# A helical minibinder against a MobC relaxosome protein

The target, a bacterial MobC family plasmid mobilization relaxosome protein: MNEYQKSRRPKRGHIIKVRLFESELTEIRKSKIAVAKFLRESALEKIGIIEDPIYLKVEREKLYQLSKIGTNINQIAYAVNQEMAGTGTYKKVKLLQLLISIDNQIRSISL

The starting binder, 67 residues long: NDLLSGMSEEERERFRAETKEISKEELREPVPVIEAILERLKGRGEFSEVKAGLRIIIRKIEEKIAQ

Structure prediction before any mutation:
Amino acid sequence: MNEYQKSRRPKRGHIIKVRLFESELTEIRKSKIAVAKFLRESALEKIGIIEDPIYLKVEREKLYQLSKIGTNINQIAYAVNQEMAGTGTYKKVKLLQLLISIDNQIRSISL
Amino acid sequence: NDLLSGMSEEERERFRAETKEISKEELREPVPVIEAILERLKGRGEFSEVKAGLRIIIRKIEEKIAQ
């Protein structure tokens, strides 16, 4: 059982020091994953302990944010279509909240 | 210190280039939908703030892709 299974995990009790150049630390932080977790999971992936490589995890998170952008745009389209058909109630606050969410999601993506 | 050490240098470069292009394609997909929404809202002054926000979103998408 590896530590990524959700139940009955032992606590991590071992600490090591890893020296990094500032440029290396900066690059790791672009992943938006805590540095210790990134290093641990990358090492465990390399030796075959875990099945989901850290790079695939990073790419999955990016794809999730891209999907949320699409969903929020479709919600705006739906609301506009309802208004134009006379079947909806225009909710400016909701539409502006969707736009803000999309803006935040675009900011969070690192291509 | 290379976190991609399980791949050759060429493999790492190819992986990064491919994932970047896929991500750019995914990010572009909403733009035609946004443009269609803007066209439907043409002449509708009550939606002026929503239209402005949609135009900003297109600009930010284009800026992100150009990075």
């Amino acid at each position: 059982m590896n530590e990524y299974q959700k139940s009955r995990r032992p606590k991590r009790g071992h600490i090591i020091k890893v020296r990094l150049f500032e440029s290396e630390l900066t690059e790791i932080r672009k992943s938006k994953i805590a540095v210790a977790k990134f290093l641990r999971e990358s090492a465990l992936e390399k030796i075959g302990i875990i099945e989901d490589p850290i790079y695939l995890k990073v790419e999955r998170e990016k794809l999730y944010q891209l999907s949320k952008i699409g969903t929020n745009i479709n919600q705006i389209a739906y609301a506009v279509n309802q208004e134009m058909a006379g079947t909806g109630t225009y909710k400016k606050v909701k539409l502006l909240q969707l736009l803000i969410s999309i803006d935040n999601q675009i900011r969070s993506i690192s291509l | 210190n290379d976190l991609l050490s399980g791949m050759s240098e060429e493999e790492r470069e190819r992986f990064r280039a491919e994932t970047k292009e896929i991500s750019k394609e995914e990010l572009r997909e909403p733009v035609p939908v946004i443009e269609a929404i803007l066209e439907r809202l043409k002449g509708r002054g009550e939606f002026s703030e929503v239209k402005a926000g949609l135009r900003i979103i297109i600009r930010k998408i284009e800026e992100k892709i150009a990075q």

The site is mostly helical and runs from target Y55 to L111. Hydrophobic residues, including L66, I73, V80, L99 and I106, alternate with charged ones such as K62, K92 and D103. The binder meets it mainly with helices 2 and 3 and the loop between them.

All structures and effects here come from comparing computed models, not from measurement. Each variant is built on the incumbent, the best design so far, and its substitutions are kept only if it is predicted to bind better.

## Helix 2, the loop and helix 3

Variant 1 changes S to D at position 23 and V to I at position 50. S23 hydrogen-bonds to target K62, and V50 rests on target L95. This binder is predicted to outbind the starting design and becomes the incumbent. D23 forms a salt bridge with K62, despite the nearby negative charge of target E59, while the longer I50 also reaches L96 and L99. Either could contribute.

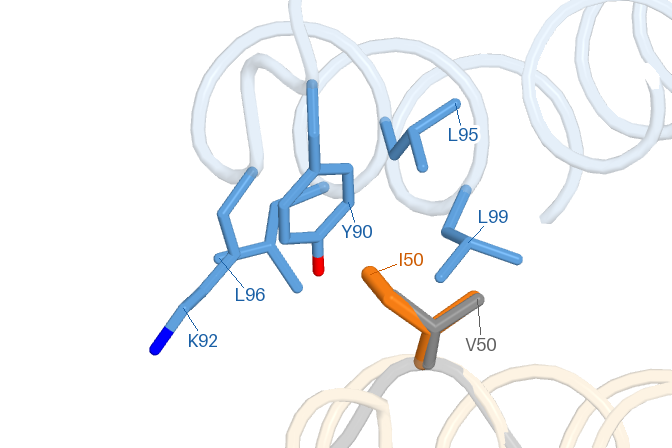
V to I at position 50 near target L95, L96 and L99, with the old side chain gray, the new one orange and target residues blue. Dashes in these pictures mark polar contacts in a single prediction; the description keeps to bonds found in a majority of the models.

Variant 2 changes R to L at position 44 and E to M at position 46, both in the loop. R44 lies against target M84, and E46 grazes Y90. Swapped into the incumbent, the pair severely impairs predicted binding. The model cannot place the binder reliably, so contacts offer no explanation, though an exposed loop may favor charged side chains.

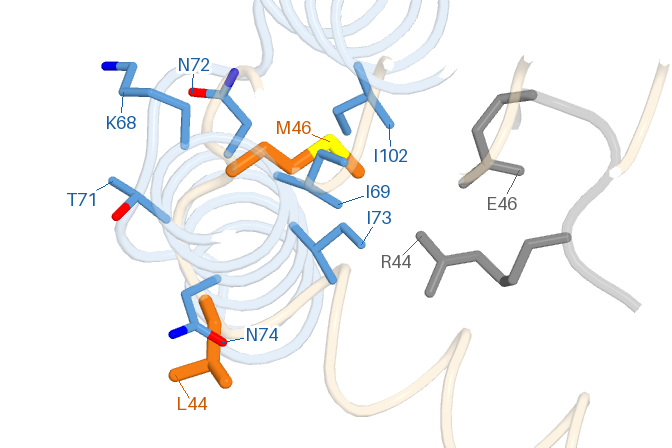
R to L at position 44 and E to M at position 46, laid onto the earlier pose, with target residues including I69, I73 and N74.

Variant 3 changes D to N at position 23 and L to A at position 27, altering the partners of target K62 and L66. The predicted consequence for complex formation is a large loss. N23 hydrogen-bonds to target E59 instead, A27 hardly reaches L66, and the binder shifts, pulling its I57 off target D103 and I106. Lost hydrophobic bulk at 27 is a plausible cause, but is not isolated.

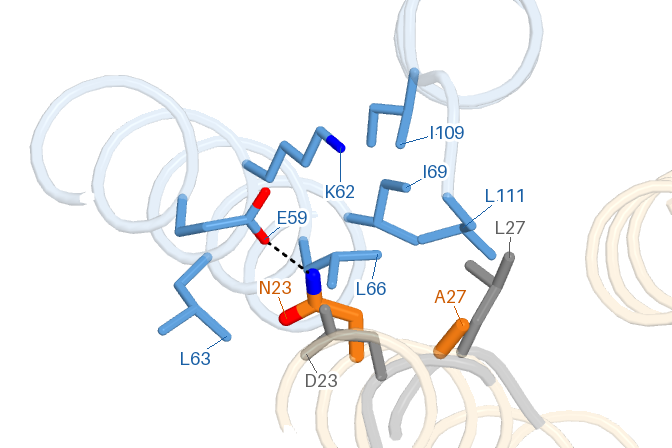
D to N at position 23 and L to A at position 27, with target E59, K62 and L66.

Variant 4 changes K to L at position 24, E to K at 46 and I to A at 57. K24 and E46 only brush target L111 and Y90, whereas I57 sits against I102, D103 and I106. The modelled grip loosens sharply. K46 gains a salt bridge to target E83, but A57 keeps only faint contact, and the shifted binder loses the bridge from D23 to target K62. Alanine probably leaves the patch under 57 unfilled.

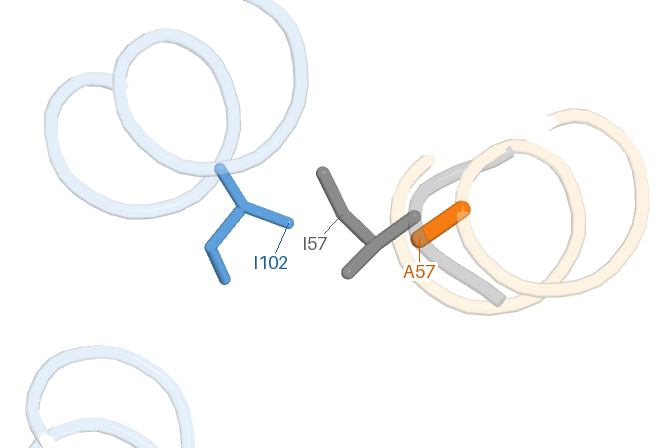
I to A at position 57 near target I102, with the old binder laid onto the new pose.

## The polar margins

Variant 5 changes D to N at position 23, K to A at 24 and I to K at 65. D23 pairs with target K62, while K24 and I65 skim L111. This binder is predicted to underperform the incumbent badly. No dependable pose emerges, leaving the cause open. N23 has now appeared in two large losses, never alone.

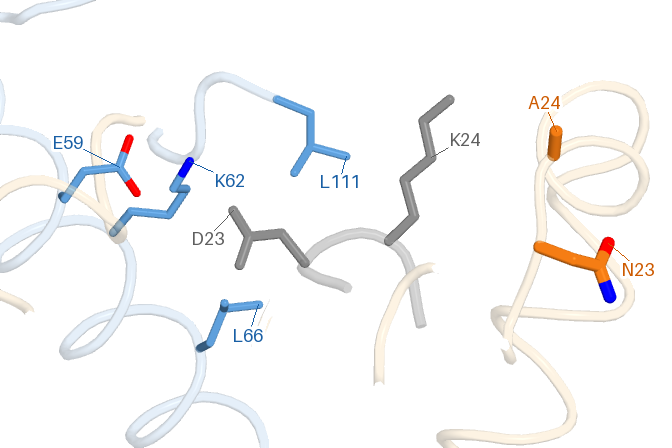
D to N at position 23 and K to A at position 24, laid onto the earlier pose beside target E59, K62, L66 and L111.

Variant 6 changes E to K at position 46 and E to S at position 49. E46 is at the edge of target Y90, and E49 forms a salt bridge with K92. Together the substitutions impair predicted binding. K46 again pairs with target E83, but S49 scarcely reaches K92. The new bridge apparently does not make up for the old one.

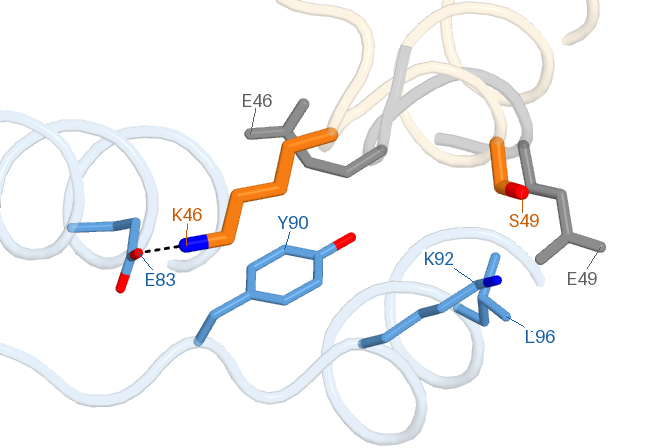
E to K at position 46 and E to S at position 49, with target E83, Y90, K92 and L96.

Variant 7 changes R to E at position 55 and I to A at position 57. Binder R55 has no lasting target contact, while I57 covers target I102, D103 and I106. The computed result is a large loss in complex formation. E55 also stays clear of the target, and A57 merely grazes I106. This adds to the case against alanine at 57, although the charge reversal could act indirectly.

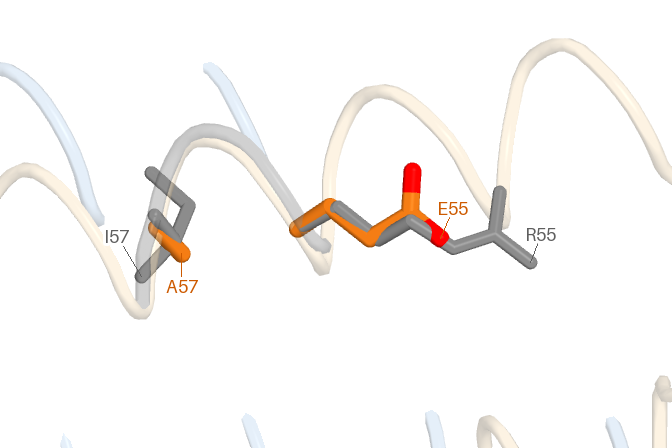
R to E at position 55 and I to A at position 57, with the old binder laid onto the new pose and no target residue close enough to draw.

Variant 8 changes T to Q at position 19, E to K at 26 and L to T at 41. T19 lightly touches target E59, E26 brushes L63 and L66, and L41 rests on V80. The predicted grip tightens, and this becomes the incumbent. K26 lies across L63 and L66, as lysine's long hydrocarbon stem allows. Q19 and T41 make little contact, but binder F47 gains target V80 and M84, perhaps using space that L41 vacates, and F15 settles on Y55. The credit cannot be divided.

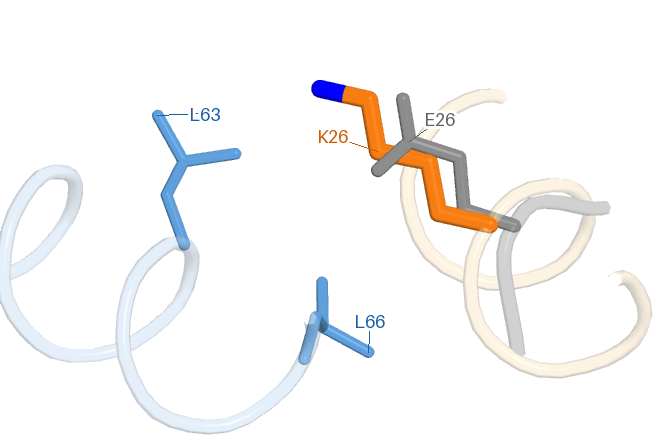
E to K at position 26, with target L63 and L66.

## Contacts around target Y55, N81 and Y90

Variant 9 changes F to M at position 15, Q to E at 19 and F to K at 47. F15 leans on target Y55, Q19 skims Y55 and E59, and F47 nestles among V80, E83, M84 and Y90. This binder is predicted to fall far below the incumbent. M15 and E19 hold no lasting contact. K47 pairs with E83 and keeps Y90, but gives up V80 and M84. A salt bridge seems a poor replacement for aromatic packing.

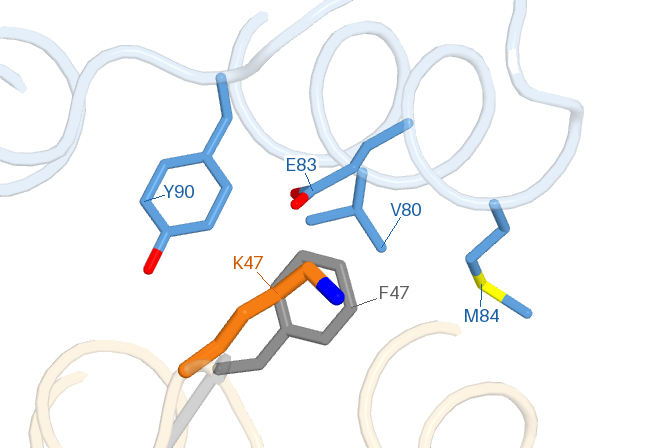
F to K at position 47, with target V80, E83, M84 and Y90.

Variant 10 changes R to F at position 40 and K to L at position 64. R40 hydrogen-bonds to target N81. K64 bonds to the backbone of target I106 and I109 and lies against I106 and L111. In the incumbent, this pair greatly impairs modelled binding. The pose is too uncertain to read. Neither new side chain can donate a hydrogen bond, but this variant cannot show which loss matters.

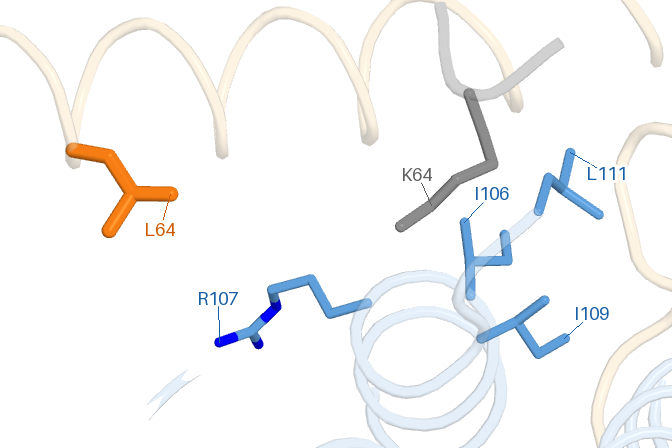
K to L at position 64, laid onto the earlier pose beside target I106, R107, I109 and L111.

Variant 11 changes R to K at position 40, the partner of target N81, and I to V at position 50, which covers L95 and L96. Predicted complex formation shows no clear difference. K40 preserves the hydrogen bond and adds target M84, while V50 keeps only L95. Lysine appears to serve at 40, and isoleucine is not essential at 50 in this setting.

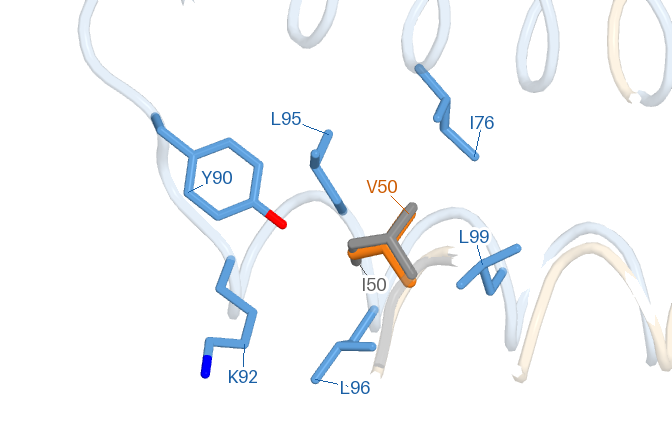
I to V at position 50, with target L95, L96 and L99.

## The hydrophobic face and its edges

Variant 12 changes D to S at position 23, E to F at 49 and I to L at 50. D23 and E49 form salt bridges with target K62 and K92, and I50 contacts L95 and L96. The modelled grip neither tightens nor loosens. Both bridges disappear, but F49 spreads over K92, L95 and L96, and L50 turns toward I76 and L99. Added packing may offset the lost charge pairs.

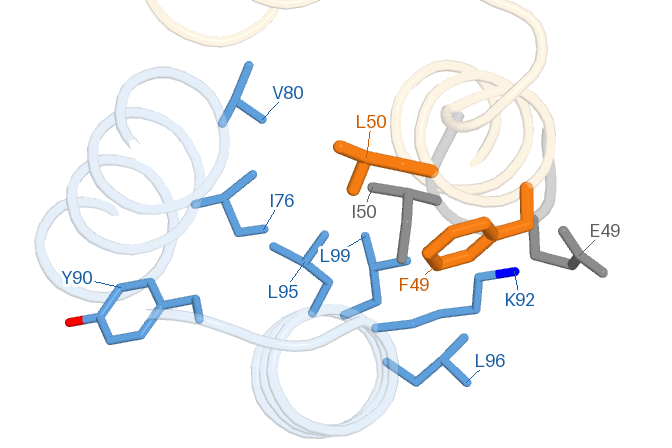
E to F at position 49 and I to L at position 50, with target I76, K92, L95, L96 and L99.

Variant 13 changes K to L at position 24, E to R at 49 and K to R at 64. K24 grazes target L111, E49 pairs with K92, and K64 bonds to the backbone of I106 and I109. This binder is predicted to underperform the incumbent. L24 and R64 reproduce the old contacts, while R49 puts a positive charge beside K92. Repulsion is the likeliest reason, though every variant replacing K24 has also lost ground.

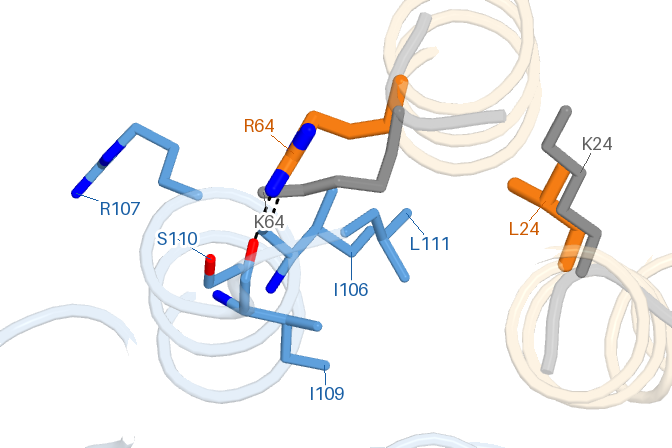
K to R at position 64 and K to L at position 24, with target I106, I109 and L111.

Variant 14 changes Q to Y at position 19, near target Y55 and E59, and P to F at position 30, over I73. Swapped in, the aromatics leave predicted binding about the same. Y19 meets target L56 and E59, and F30 spans L66, I69, G70 and I73. However, binder L54 and I57 lose target I76 and I106, which may cancel the added packing.

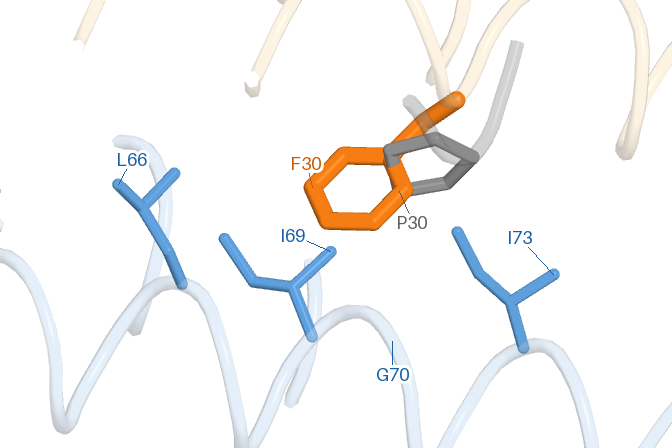
P to F at position 30 beside target L66, I69, G70 and I73, with the old binder laid onto the new pose.

Variant 15 changes D to Q at position 23 and I to L at position 50, giving new partners to target K62 and to L95 and L96. The model finds essentially no difference in complex formation. Q23 hydrogen-bonds to target E59 and lies along K62, L66 and L111, while L50 reaches I76, L95 and L99. These contacts seem to stand in for the salt bridge.

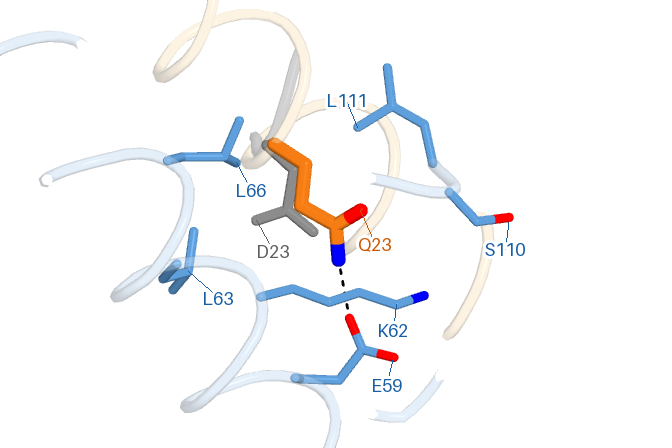
D to Q at position 23, with target E59, K62, L66 and L111.

Variant 16 changes D to L at position 23 and P to N at position 30, which face target K62 and I73. The predicted grip holds level. L23 fits against K62, L63, L66 and L111, and N30 retains I73. Position 23 appears to accept hydrophobic packing too, so losing its charge is unlikely to explain the asparagine variants by itself.

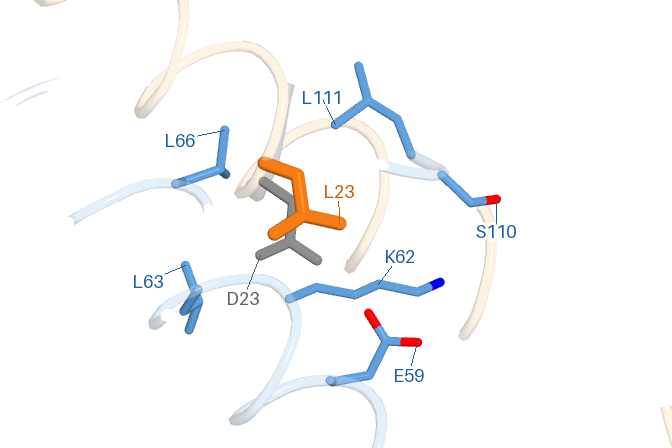
D to L at position 23, with target K62, L63, L66 and L111.

## Helix 3 and its neighbors

Variant 17 changes K to R at position 26, I to T at 57 and K to L at 64. K26 covers target L63 and L66, I57 meets I102, D103 and I106, and K64 bonds to the backbone of I106 and I109. This binder is predicted to match the incumbent. R26 keeps both leucines, and L64 trades hydrogen bonds for packing against I109 and L111, which points to F40 as the likelier problem in variant 10. T57 makes only light contact, so the contacts do not explain why it is tolerated where alanine seems not to be.

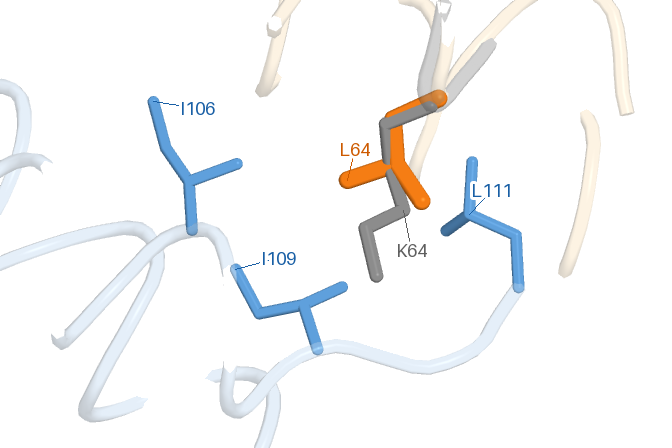
K to L at position 64 beside target I106, I109 and L111, with the old binder laid onto the new pose.

Variant 18 changes N to D at position 1, V to A at 33 and K to R at 60. N1 is away from the target, V33 touches target I73, and K60 pairs with D103, close to R107. These substitutions do not appreciably alter computed binding. D1 stays clear, A33 nearly loses I73, and R60 preserves the salt bridge. Binder P30 and I34 still cover I73, probably making bulk at 33 dispensable.

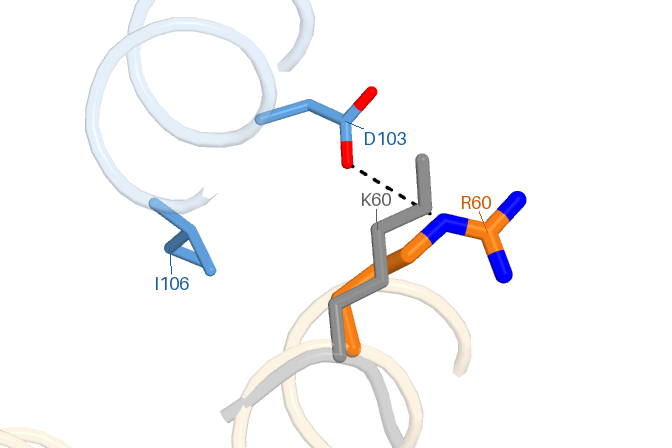
K to R at position 60, with target D103 and I106.

Variant 19 changes Q to T at position 19, which brushes target Y55 and E59, and I to M at position 61, which rests on I106. The predicted effect on complex formation is neither gain nor loss. T19 contacts E59 and M61 keeps I106. Restoring threonine without evident cost suggests that Q19 contributes little to variant 8.

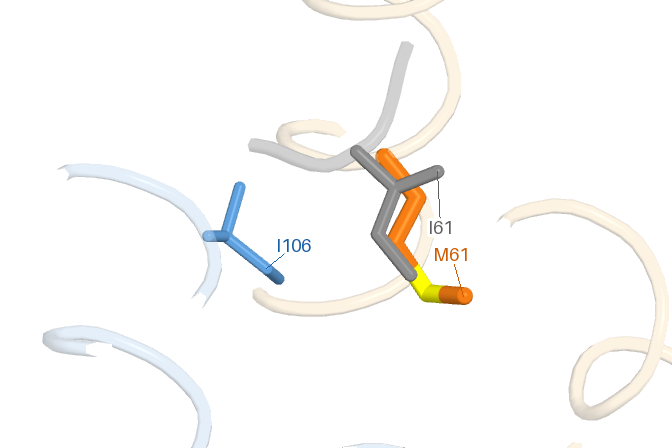
I to M at position 61, with target I106.

## The whole interface

The best design is variant 8, carrying Q19, D23, K26, T41 and I50. It is predicted to bind far better than the start, with a confidently modelled interface.

Its sequence: NDLLSGMSEEERERFRAEQKEIDKEKLREPVPVIEAILERTKGRGEFSEIKAGLRIIIRKIEEKIAQ

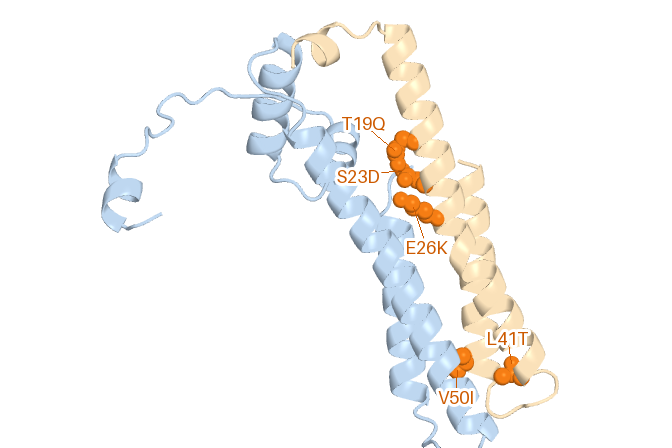
The final complex, with the target pale blue, the binder pale orange and side chains that differ from the start as orange spheres.

The predictions favor a long hydrophobic contact, with binder L27 on target L66, I34 on I73, I37 on I76, A77 and V80, and L54 on I76 and L99, although only L27 among these is varied. They favor phenylalanine at 47 against V80, M84 and Y90, and at 15 against Y55. Position 50 accepts isoleucine, leucine or valine, and 57 takes isoleucine or threonine.

At the margins, the models favor lysine or arginine at 26 over target L63 and L66, at 40 for N81, and at 60 for D103. Position 49 does well with glutamate or phenylalanine beside K92. Positions 19, 23, 30, 61 and 64 allow more freedom.

The predictions disfavor alanine at 27 or 57, asparagine at 23, phenylalanine at 40, serine or arginine at 49, lysine at 47, and replacing K24 or the loop's R44 and E46. Each of these occurs alongside other substitutions, so its individual cost remains an inference.